A surface of aromatic rings mixed with charged side chains poses a double problem: a binder has to cover the nonpolar patches without stranding the polar groups away from water. Here the surface belongs to a plasmid stabilization system protein from Planctomycetota, and the binder is a 121-residue nanobody.

Target sequence: MLVELRPEASDDLVSAAEYFNDKSLGWGDHFLESIESDLLDLEREAGIHALHHGMPCKFASVFPFAIYYRIETSVAMVYAILSCRMDPGVHMTILKDRG

Starting nanobody: QVQLVESGGGSVQAGGSLRLSCAASGVTSSILFMGWFRQAPGKQREFVAAIAWKVDKTYYADSVKGRFTITRDNAKNTMYLQMDSLKPEDTAVYYCNAIVDTRSPDFDFYWGQGTQVTVSS

The site combines the target's helical Tyr19, Phe20, Lys23 and Trp27 with its loop residues Val62, Phe63, Pro64 and Arg85. Numbering runs sequentially along each chain, without an antibody scheme. All structures and binding outcomes are predictions, with no experimental measurements behind them. Each mutant is built on the best design so far, the template, and mutations are always in the binder.

Judged against the starting template, the Asp101Ala and Phe107Thr mutant has a looser predicted hold on the target. In the template's CDR3, Asp101 forms a salt bridge with target Arg85, while Phe107 lies against target Tyr19, Phe20, Pro64, Phe65 and Arg85. The mutant cannot be placed reliably, and the lost charge, the lost ring or both could be responsible.

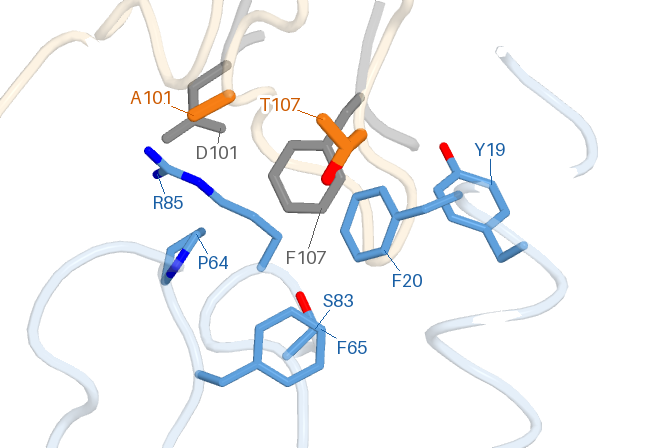
Asp101Ala and Phe107Thr near target Tyr19, Phe20, Pro64 and Arg85, with old side chains gray, new ones orange and target residues blue. Throughout, dashed lines are the polar contacts of just the one model drawn; the text goes by what most predictions agree on, which may be fewer bonds.

Two mutations are made in CDR2, Lys57Asn and Tyr59Phe, and the predicted outcome is essentially no change. Both original side chains only graze the target. Asn57 stays marginal beside target Val62, and Phe59, lacking the hydroxyl, settles against target His30 without evident benefit.

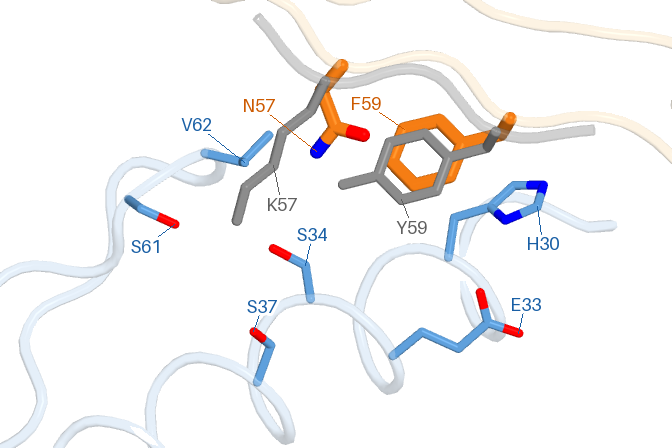
Lys57Asn and Tyr59Phe with target His30, Glu33, Ser61 and Val62.

Carrying Ile99Met in CDR3, the binder is expected to attach about as firmly as before. Isoleucine touches target Trp27, and the longer, more flexible methionine also reaches Phe20 and Phe63. The cost of ordering that chain may offset the extra burial, and Ile99 stays.

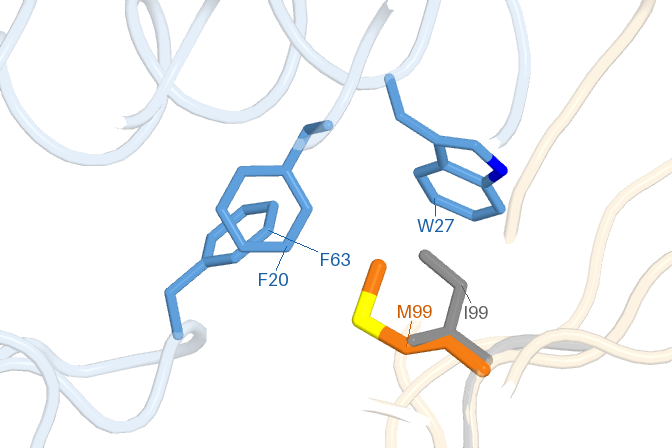
Ile99Met among target Phe20, Trp27 and Phe63.

For Phe109Asp, the prediction is weakened binding relative to the template. This CDR3 ring rests on target Phe20, Lys23 and Trp27, and with aspartate no dependable bound arrangement emerges. Despite the nearby lysine, a short carboxylate is probably a poor substitute, being costly to strip of water between aromatic rings.

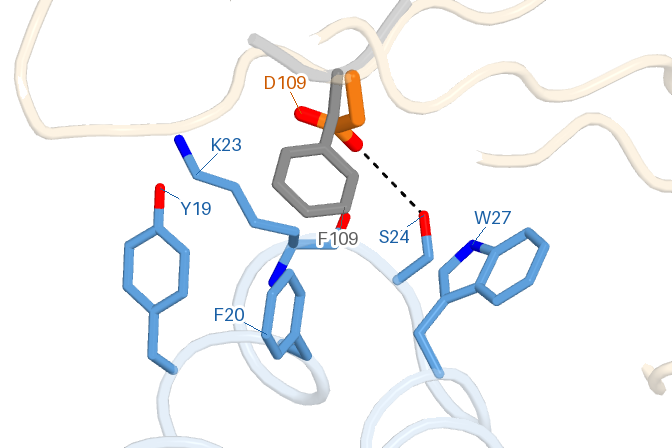
Phe109Asp beside target Phe20, Lys23 and Trp27.

Modelled binding after Ile99Thr and Asp106Gln is weaker. In the template, Ile99 contacts target Trp27, and Asp106, also in CDR3, makes a backbone hydrogen bond to target Arg85. A smaller, polar residue at 99 may cover the indole less well, but the mutant has no trustworthy pose and neither mutation is tested alone.

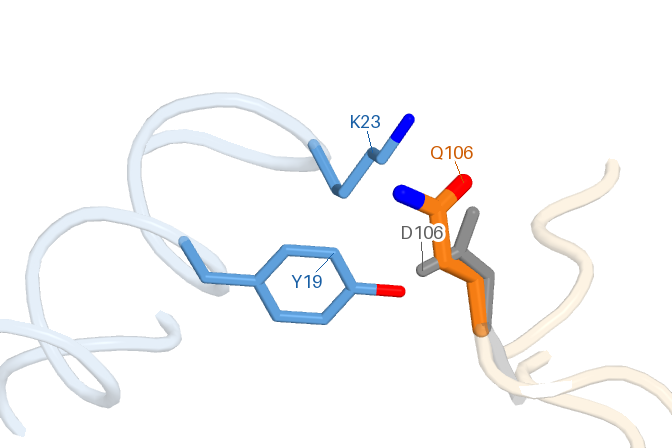
Asp106Gln near target Tyr19 and Lys23.

When it comes to Phe33Leu with Phe109Leu, predicted binding stays about where it was. In CDR1, Leu33 keeps the ring's contacts with target Trp27, Val62 and Phe63. Leu109 gives up target Phe20 and Trp27, retains Lys23 and picks up Ser24. In this pairing at least, an aliphatic residue serves at 109, though the template is unchanged.

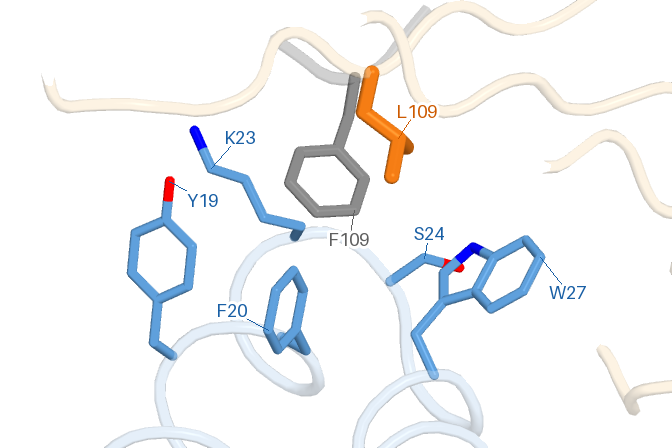
Phe109Leu with target Phe20, Lys23, Ser24 and Trp27.

Compared with the template, the Ser104Thr mutant has a firmer computed hold. Ser104, in CDR3, makes a backbone hydrogen bond to target Arg85, whereas threonine hardly meets that residue, so the contacts do not explain the gain. Perhaps the branched side chain biases the loop toward a useful shape. Thr104 is carried forward.

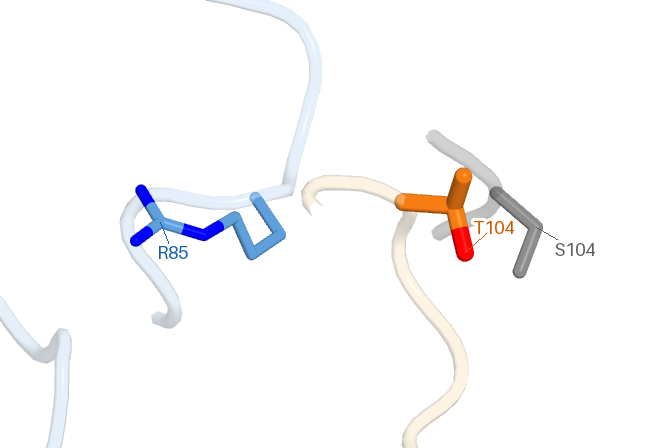
Ser104Thr beside target Arg85.

The binder receives Ala52Met and Lys57His, and the predicted outcome is a decline. Both CDR2 residues sit against target Val62 in the current template, and the mutant yields no convincing complex. Methionine may be too large for a space that alanine fits, although the histidine could also contribute.

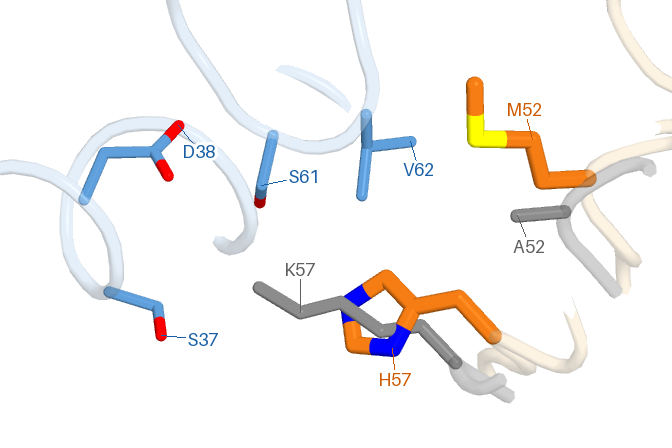
Ala52Met and Lys57His near target Ser37, Asp38, Ser61 and Val62.

With Asp101Glu, the binder is expected to attach less firmly. Aspartate pairs with target Arg85, and glutamate offers the same charge one methylene farther out, yet its position on the target cannot be assigned with confidence. The inference is that the salt bridge, or the loop around it, depends on side-chain length.

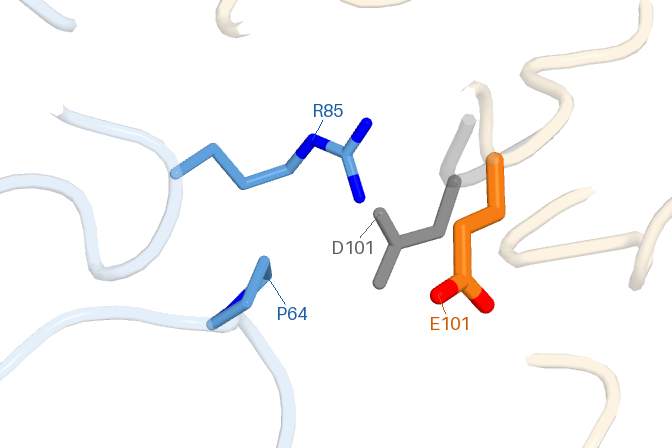
Asp101Glu with target Pro64 and Arg85.

For Phe33Ala, the prediction is greatly improved binding relative to the template. Phenylalanine spans target Trp27, Val62 and Phe63, while alanine touches only Trp27. Meanwhile, binder Lys57 gains a salt bridge with target Asp38. A plausible reading is that the ring acts as a wedge, and removing it lets the neighbouring surfaces seat better. Ala33 joins Thr104 in the template.

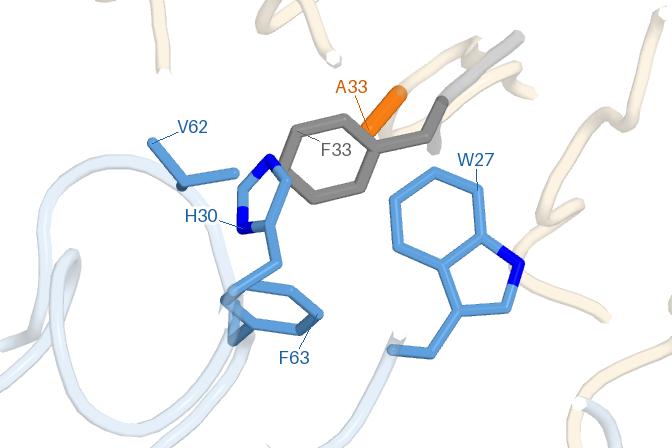
Phe33Ala facing target Trp27, Val62 and Phe63.

Computed binding after Lys54Asn and Asp106Glu is about the same. Position 54, in CDR2, makes no persistent contact with either side chain. Glu106 keeps the hydrogen bond that Asp106 now makes to target Tyr19, leans on that tyrosine and adds a salt bridge to target Lys23. Competition from water may leave such a bridge worth little, and neither mutation is kept.

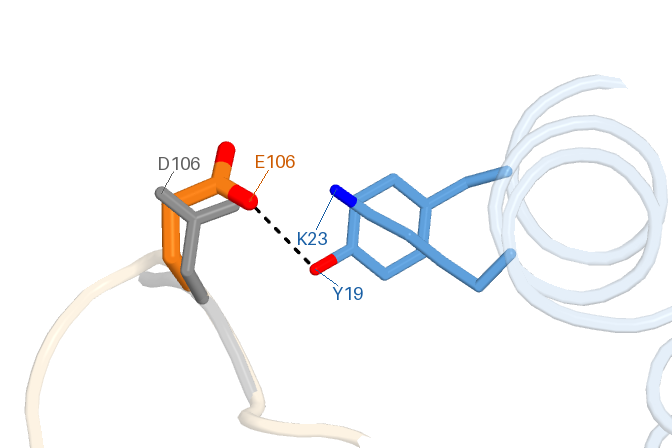
Asp106Glu beside target Tyr19 and Lys23.

As for Phe109Tyr, predicted binding gets worse. Tyrosine hydrogen-bonds to the backbone of target Phe20 and contacts Lys23, Ser24 and Trp27, but no longer packs against Phe20. Binder Ile99 picks up that contact, while binder Phe107 loses target Arg85. Accommodating the hydroxyl may shift CDR3 at a cost the new bond does not repay.

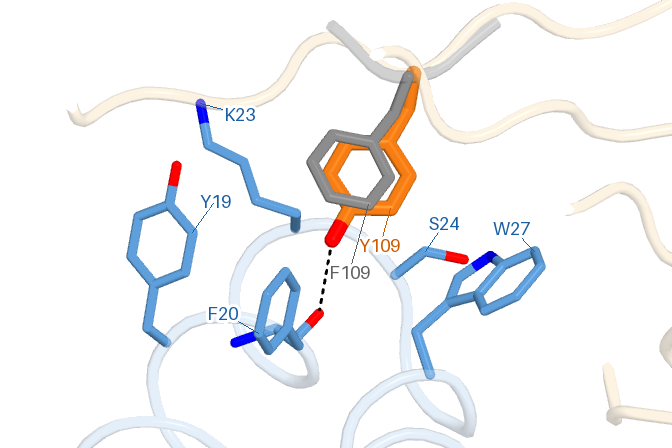
Phe109Tyr among target Phe20, Lys23, Ser24 and Trp27.

Set against the template, the Met34Leu mutant's modelled hold is neither firmer nor looser. Either side chain at this CDR1 position only brushes target Trp27. Elsewhere, the binder's framework Phe37 gains target Ser24 and its Phe107 loses target Arg85, with no apparent net effect. Met34 remains.

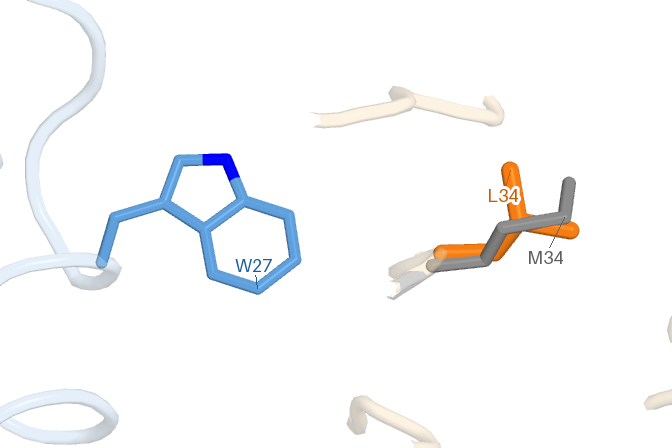
Met34Leu near target Trp27.

The mutation Phe107Val is made, and the predicted outcome is a steep decline. The backbone hydrogen bond to target Tyr19 survives, but the packing against Tyr19, Phe20, Pro64 and Arg85 disappears. Binder Phe109 gains only a contact with target Ser24. The value of position 107 thus seems to lie in a ring broad enough to bridge the target's helix and loops, which also fits the earlier mutant containing Thr107.

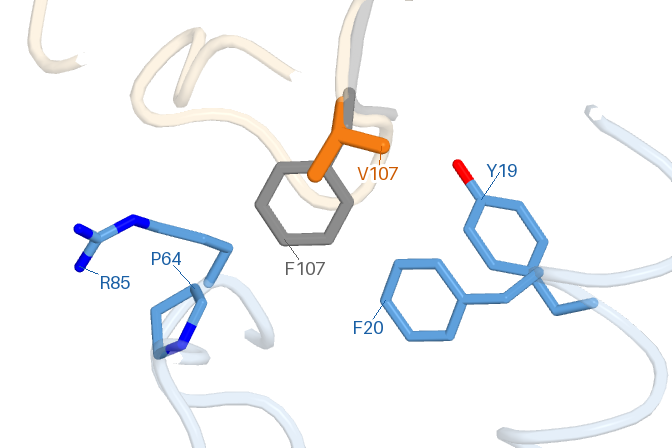
Phe107Val with target Tyr19, Phe20, Pro64 and Arg85.

Carrying Gly35Ala in CDR1 and Asn97Pro in CDR3, the binder is expected to attach less firmly. Ala35 meets target Trp27 more fully than glycine does, and Pro97 still touches it, but the asparagine's hydrogen bond to that tryptophan is gone. Binder Val55, Ile99 and Asp106 gain contacts with target Ser61, Phe20 and Lys23 respectively, while binder Ala50 loses Trp27 and binder Phe107 loses Arg85. The missing bond, proline's backbone restriction or crowding by the new methyl could each account for the result.

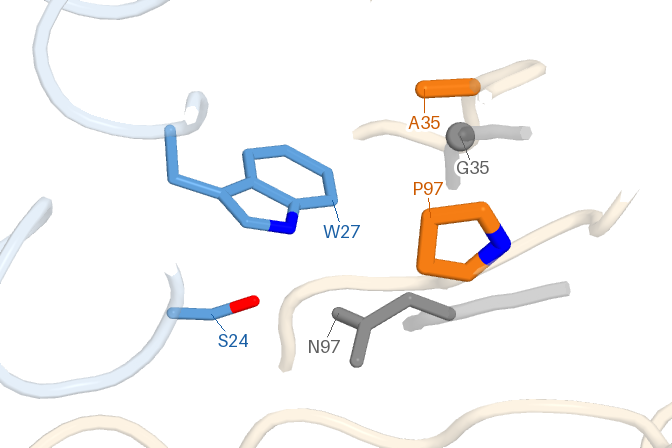
Gly35Ala and Asn97Pro near target Ser24 and Trp27.

For Leu32Ile with Lys57Val, the prediction is improved binding relative to the template. In CDR1, Leu32 contacts target Pro64, and isoleucine extends this to Val62 and Phe63. Val57 lies against target Val62, surrendering the lysine's hydrogen bonds to Ser37 and Ser61 and its salt bridge with Asp38. Binder Ile99 also gains target Phe20, and binder Asp106 pairs with target Lys23. Nonpolar cover of the target loop appears to outweigh the lost polar contacts, though neither mutation can be credited alone. Both enter the template.

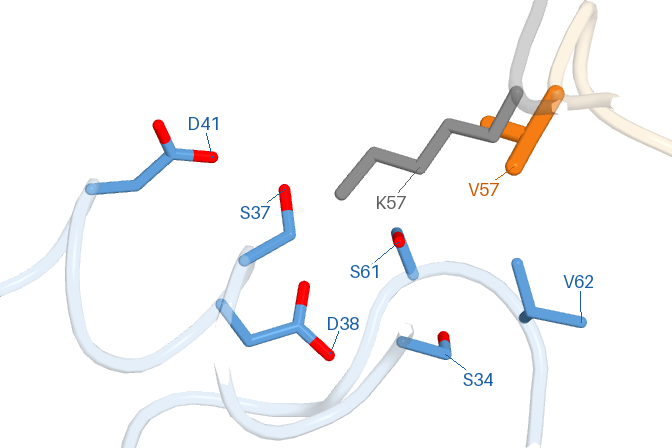
Lys57Val with target Ser37, Asp38, Ser61 and Val62.

Predicted binding after Ala33Leu is much weaker. Leucine adds target Val62 and Phe63 to the alanine's contact with Trp27, but binder Tyr59 loses target Ser34, Ile99 loses target Phe20, and Asp106 loses its bridge to target Lys23. Bulk here again seems to prop the interface apart, consistent with leucine behaving like phenylalanine in the earlier double mutant. Ala33 stays.

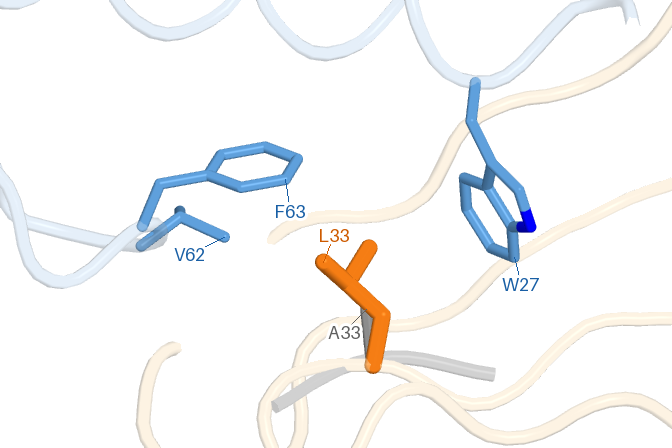
Ala33Leu facing target Trp27, Val62 and Phe63.

The best design overall carries Leu32Ile, Phe33Ala, Lys57Val and Ser104Thr. It is predicted to bind far better than the starting nanobody, although confidence in its modelled interface is only moderate.

Final sequence: QVQLVESGGGSVQAGGSLRLSCAASGVTSSIIAMGWFRQAPGKQREFVAAIAWKVDVTYYADSVKGRFTITRDNAKNTMYLQMDSLKPEDTAVYYCNAIVDTRTPDFDFYWGQGTQVTVSS

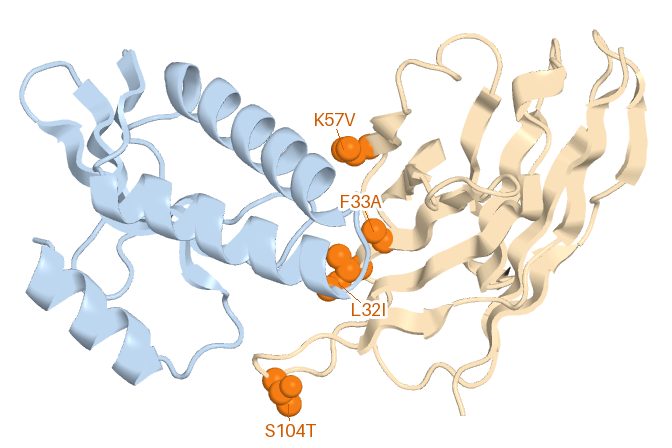
The whole final complex, with the target pale blue, the binder pale orange and side chains that differ from the start as orange spheres.

The predictions favor a binder whose CDR3 covers the target's aromatic patch. That means a broad ring at 107 against target Tyr19, Phe20 and Pro64, with nonpolar residues at 99 and 109 near target Phe20 and Trp27. They prefer aspartate to glutamate at 101, opposite target Arg85, and threonine to serine at 104, for reasons the contacts leave open. Keeping binder Gly35 and the hydrogen-bonding Asn97 beside target Trp27 is supported only as a pair, as are the branched hydrophobic residues at 32 and 57 against the target's Val62 loop.

Binder position 33 is best kept small, even though larger residues there touch more of the target. Besides that bulk, the predictions argue against shrinking the side chain at 107, placing a carboxylate or hydroxyl at 109, and assuming that an added hydrogen bond or salt bridge will pay for itself.